Q: What is the target?

A: It is the bacterial Stage V sporulation protein S. The site is a patch of beta strands, with a loop and the start of a helix alongside.

Q: Here is the target sequence: MDLIKVSATSRTSAVAGAIAGIFRERQSVNVQAIGASAVNQAVKALALARNYLAEDGYDVVGIPEFVDVEIDGNIRTAIRITVVQR

And here is the starting binder, a nanobody: QVQLQESGGGLVQAGGSLRLSCAASGRTFILTAMGWFRQAPGKEREFVAAVSLLTGNTYYADSVKGRFTISRDNAKNTVFLQMNSLKPEDTAVYYCAGKEDFDKGLIDENFDYWGKGTQVTVSS

Predicted complex (target, then binder):
């Protein structure tokens, strides 16, 4: 499964383009962010990608969940959003 | 604002067991993790165990794996530390800690709220 990692400094339009591009090819993509600012960018990007994909005839939704990830010997909790067709 | 209150400490012989409790009160809905740390005389405070209140996963220091179990009640306002097969080197003040920010590490001391601690003494 393709995973797009989003940071606090990610550009919303670039992430949205990546979401839409991967979704067009595979009809599924995961978007992952750690921290409030990165999550904000991820959700905004998904909102834009939803518009792009509606123009292609897709009606997509995001399903958020918490996941623990190991980074540099520590455990951090991310939000992972699974993008699928409705 | 969250207040943490430990209980259950005491004196126990090596090989024995104790169960520590930590009750959280106040704005407990802001907590994303709770954990236990300990500090022995002359040593730095060290991580013992933690549970994510978001994922339910538990994590342990290598020195206590297999002997200690962290758990919580269904309301997630109380966490417990079951300490079995206690050794003299487990003697320390045990602190309950709570974390507000979920994106930081669970295994280090970057917790936002701390209890006053409860003494555990393991005699040989």

How should I read the rounds?

A: All structures and binding outcomes come from computer prediction, not measurement. Each round mutates the template, the best nanobody so far, and is compared with it. Numbering runs sequentially along each chain, not by an antibody scheme.

Q: The first round changes isoleucine 107 to glutamine, in the binder's CDR3 loop. Ile107 rests against target Asn74 and hydrogen-bonds to it through its backbone. What happens?

A: Computed binding goes down. Gln107 bonds to Asn74, but binder Leu106 and Asp108 lose their hydrogen bonds to the target, suggesting that the loop shifts. The template stays.

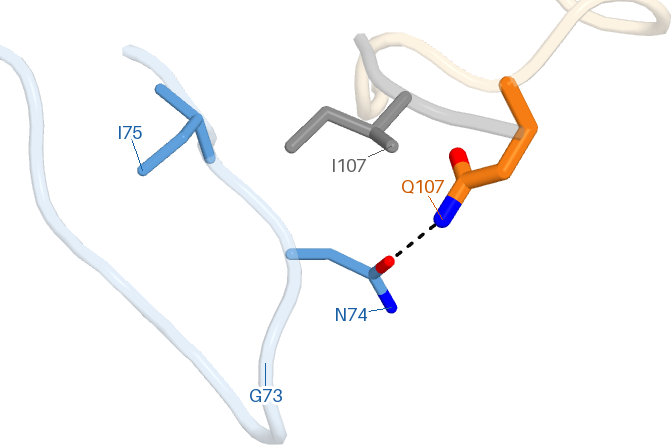
Isoleucine 107 to glutamine near target Asn74 and Ile75, with the old side chain gray, the new one orange and target residues blue. Each close-up shows one of several predicted models, with close polar atoms joined by dashes; the description keeps to bonds found in a majority of the models.

Q: What about aspartate 103 to asparagine? This CDR3 residue lies against target Ile34 and Gly35, and its backbone bonds to Arg76.

A: That is predicted to be very harmful, leaving no reliable binding arrangement. Since the shape hardly changes, the lost negative charge may matter, perhaps because target Arg76 is nearby.

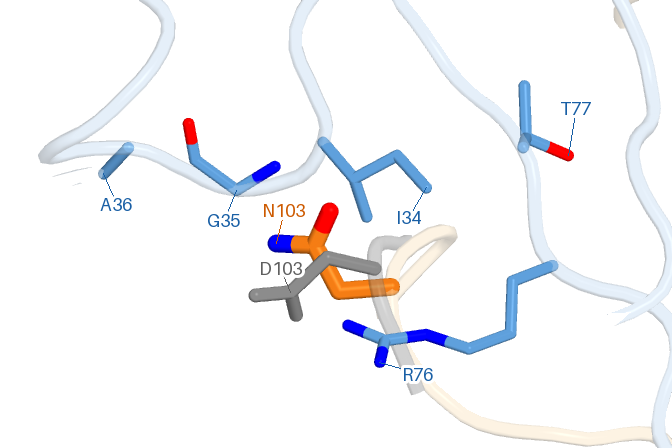
Aspartate 103 to asparagine beside target Ile34, Gly35 and Arg76.

Q: And leucine 106 to phenylalanine? Leu106 sits against target Ile75, with backbone bonds to it and to Asn74.

A: Computed binding goes down sharply, and the nanobody's placement becomes uncertain. A rigid ring may not fit where the branched leucine does.

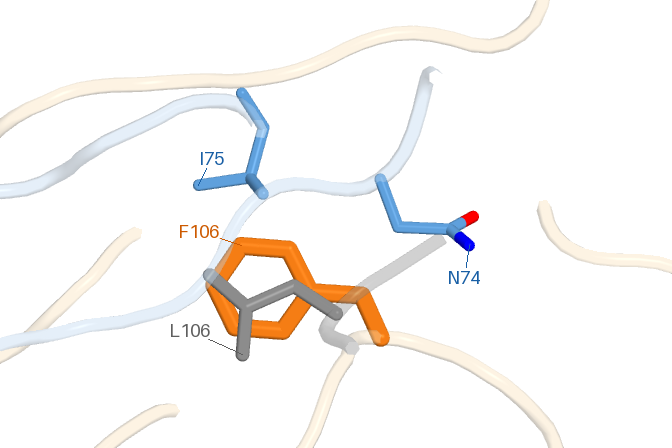
Leucine 106 to phenylalanine beside target Asn74 and Ile75.

Q: Next is lysine 104 to aspartate, in CDR3. Lys104 only grazes target Ile75 and Arg76.

A: The mutation is predicted to be harmful, with no dependable pose. An acid near an arginine sounds attractive, and the contacts don't explain the loss.

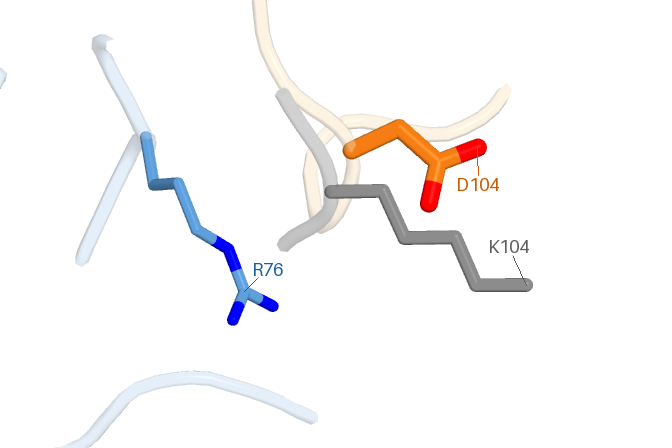
Lysine 104 to aspartate near target Arg76.

Q: How about lysine 104 to threonine with glycine 105 to alanine? Both brush target Ile75 and Arg76, and Gly105 also brushes Asn74.

A: Computed binding goes down, and the docking is uncertain. Neither mutation can be blamed individually. The starting design remains the template.

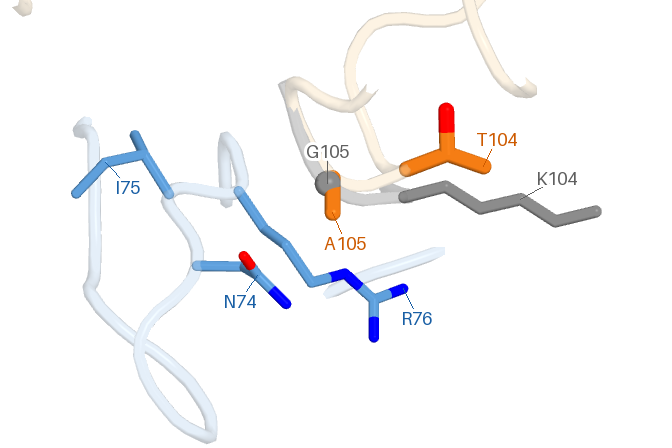
Lysine 104 to threonine and glycine 105 to alanine near target Asn74, Ile75 and Arg76.

Q: Now lysine 104 to threonine comes with phenylalanine 102 to tryptophan. Phe102, in CDR3, touches target Thr77 and Ile79 and shares a backbone bond with Thr77.

A: The pair is predicted to be helpful and becomes the template. Trp102 lacks that backbone bond but spreads over target Gly35, Val39, Phe66, Thr77, Ala78 and Ile79, while Thr104 stays peripheral. The larger ring probably covers this mostly nonpolar patch better, though its effect is not isolated.

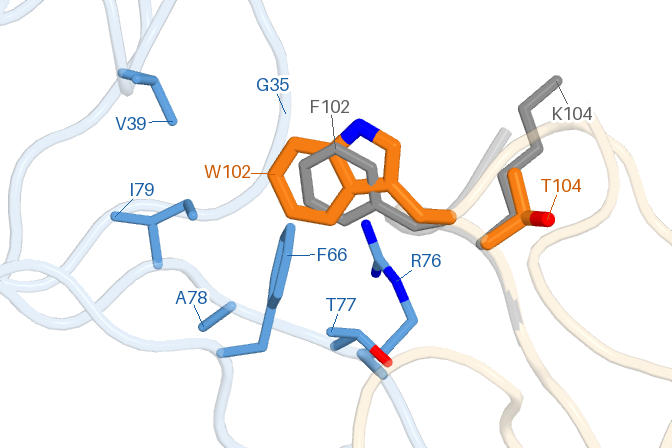
Phenylalanine 102 to tryptophan and lysine 104 to threonine, with target Val39, Phe66, Arg76, Thr77 and Ile79.

Q: In the binder's CDR2 loop, what does serine 52 to arginine do? Ser52 makes only slight contact with target Asp68.

A: Computed binding goes down steeply, with no trustworthy pose. Despite the complementary charge, arginine may simply be too long for the space.

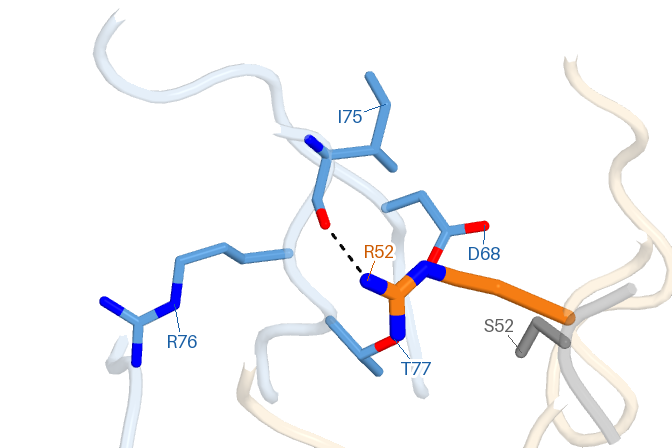
Serine 52 to arginine near target Asp68, Ile75 and Thr77.

Q: And asparagine 57 to lysine, also in CDR2? Asn57 hydrogen-bonds to target Asp68.

A: It is predicted to be harmful. Lys57 touches Asp68 without forming that bond, so a well-placed short amide seems worth more than a flexible positive charge.

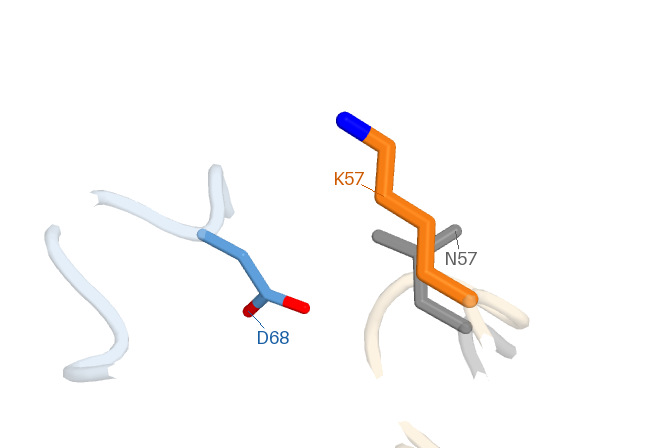
Asparagine 57 to lysine beside target Asp68.

Q: Suppose we combine tryptophan 102 to phenylalanine with aspartate 108 to leucine. Trp102 covers the nonpolar patch, and Asp108 bonds to target Asn74.

A: Computed binding goes down. Phe102 reaches only target Phe66, and Leu108 finds no lasting contact. Binder residues 106 and 107 gain contacts, but Asp103 loses its bond to target Arg76. Either mutation could be responsible, and neither is kept.

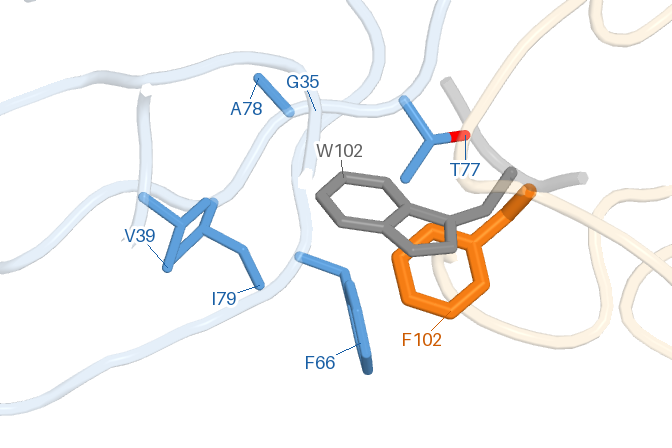
Tryptophan 102 to phenylalanine among target Val39, Phe66, Thr77 and Ile79.

Q: What about threonine 55 to phenylalanine? In CDR2, Thr55 lies along target Phe66, Val67 and Asp68, and hydrogen-bonds to Asp68.

A: This is predicted to be severely harmful, and no convincing complex emerges. The ring adds bulk and removes the hydroxyl, and either could matter.

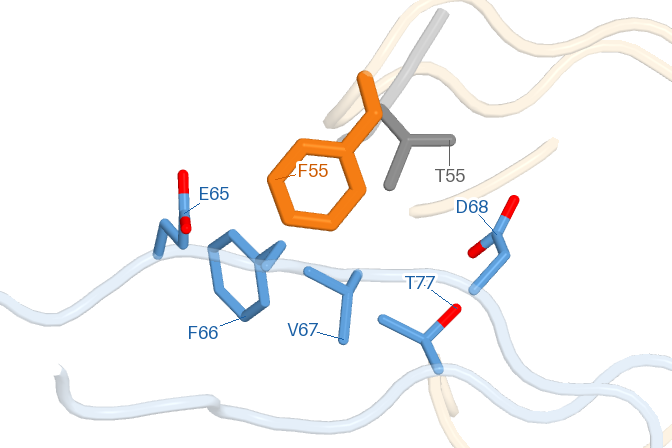
Threonine 55 to phenylalanine, overlaid on the template's pose, beside target Phe66, Val67 and Asp68.

Q: And threonine 55 to isoleucine, against those same target residues?

A: Again computed binding goes down sharply, without a reliable pose. Isoleucine branches like threonine and is only a little larger, which points to the hydroxyl's bond with target Asp68 as important.

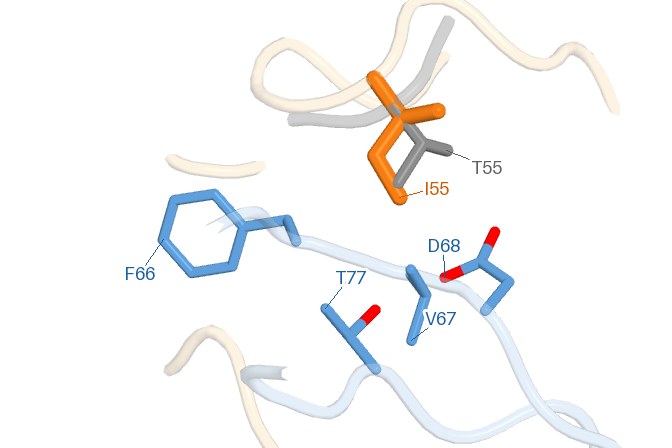
Threonine 55 to isoleucine beside target Phe66, Val67 and Asp68.

Q: The next round pairs asparagine 57 to histidine with leucine 106 to methionine. Asn57 bonds to target Asp68, while Leu106 leans on Ile75 and makes backbone bonds to it and Asn74.

A: Together they are predicted to be harmful. His57 hardly reaches Asp68, and Met106 keeps the backbone bonds but loses the packing on Ile75. Both losses may contribute, and the template is unchanged.

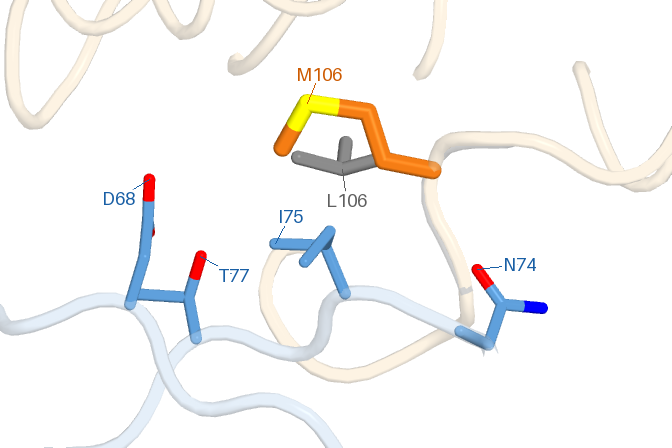
Leucine 106 to methionine, with target Asp68, Asn74 and Ile75.

Q: How does glycine 105 to alanine fare alone? Gly105 skims target Asn74, Ile75 and Arg76.

A: Computed binding goes up, and Ala105 joins the template. Its methyl group settles against Asn74 and may also stiffen the loop. Thr104 and Ala105 were unfavorable together when the binder had Phe102, so their value appears to depend on that neighbor.

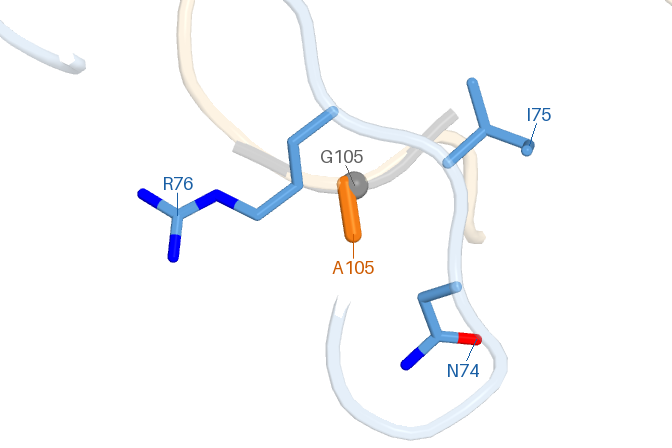
Glycine 105 to alanine beside target Asn74, Ile75 and Arg76.

Q: What about serine 52 to asparagine with leucine 106 to tyrosine? Ser52 grazes target Asp68, and Leu106 holds Ile75 through packing and a backbone bond.

A: The combination is predicted to be very harmful. Asn52 bonds to target Asp68 and Thr77, and binder Trp102 gains a backbone bond to Thr77, but Tyr106 has no stable contact. Given the phenylalanine result, a ring at 106 is the likelier culprit, though this round cannot separate the two.

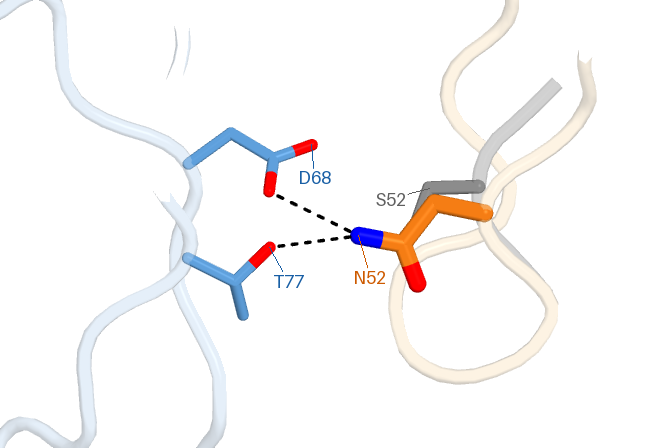
Serine 52 to asparagine beside target Asp68 and Thr77.

Q: And tryptophan 102 to methionine with aspartate 103 to glutamate? Trp102 spans the nonpolar patch, while Asp103 touches target Gly35 and bonds through its backbone to Arg76.

A: Computed binding goes down a long way. Glu103 keeps those contacts and adds a bond to the backbone of target Ala36, and binder Ile107 gains one to Asn74. Met102, however, touches only target Phe66. The lost coverage is a plausible cause, although glutamate may contribute.

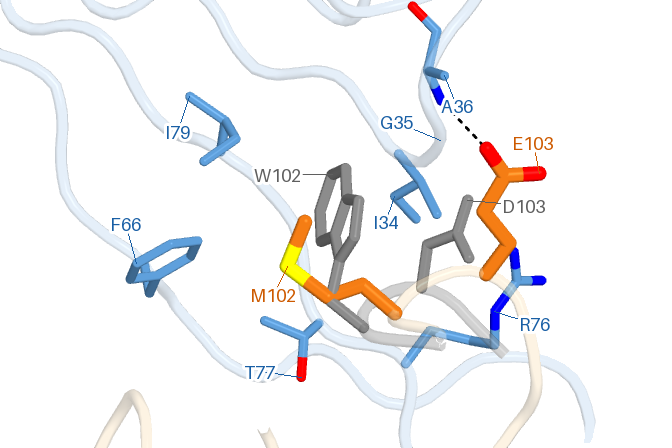
Tryptophan 102 to methionine and aspartate 103 to glutamate, with target Gly35, Ala36, Phe66 and Arg76.

Q: What happens with tyrosine 59 to phenylalanine and aspartate 101 to arginine? Tyr59, in CDR2, rests on target Asp68 and Ile75 and hydrogen-bonds to Asp68. Asp101, in CDR3, has no consistent target contact.

A: They are predicted to be helpful, and both enter the template. Phe59 keeps the packing without the hydrogen bond, and Arg101 still stays clear of the target. The contacts don't explain the gain or show which mutation provides it.

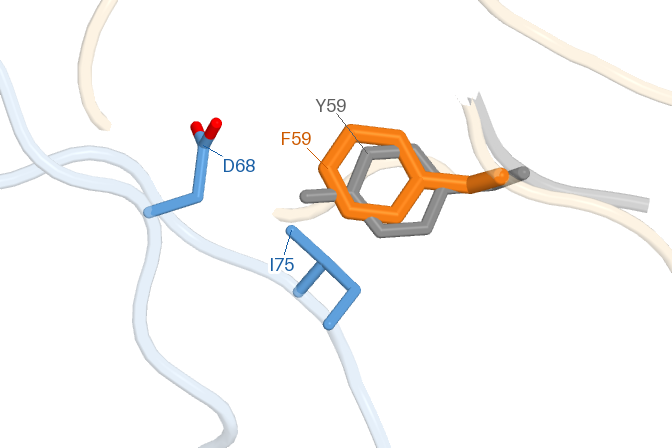
Tyrosine 59 to phenylalanine beside target Asp68 and Ile75.

Q: Which design is best overall?

A: The current template, carrying Phe59, Arg101, Trp102, Thr104 and Ala105. It is predicted to bind far better than the start, with a confidently modelled interface.

Its sequence is: QVQLQESGGGLVQAGGSLRLSCAASGRTFILTAMGWFRQAPGKEREFVAAVSLLTGNTFYADSVKGRFTISRDNAKNTVFLQMNSLKPEDTAVYYCAGKERWDTALIDENFDYWGKGTQVTVSS

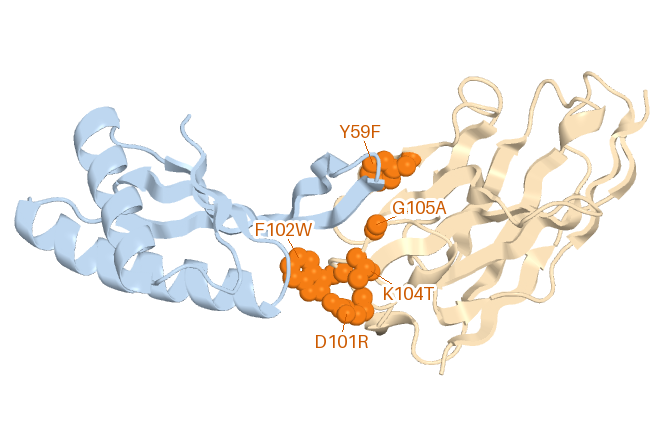
The whole final complex, with the target pale blue, the binder pale orange and side chains that differ from the start as orange spheres.

Q: So what does this target want from a binder?

A: In CDR2, the predictions favor short polar side chains, Thr55 and Asn57, hydrogen-bonding to target Asp68. Beside them, binder Leu54 rests on target Phe66, and a ring at binder position 59 packs on target Asp68 and Ile75 without needing a hydroxyl.

In CDR3, they favor a broad aromatic side chain, Trp102, over the target patch around Val39, Phe66 and Ile79. They also favor binder Asp103 by target Gly35 and Arg76, a small Ala105 against target Asn74 when Trp102 is present, and Leu106 gripping target Ile75 with both side chain and backbone.

They disfavor rings at binder position 106, larger nonpolar residues at 55, and long positive side chains at 52 or 57. Asparagine at 103, aspartate at 104 and glutamine at 107 are also best avoided. Extra hydrogen bonds do not appear to compensate for losing close nonpolar packing.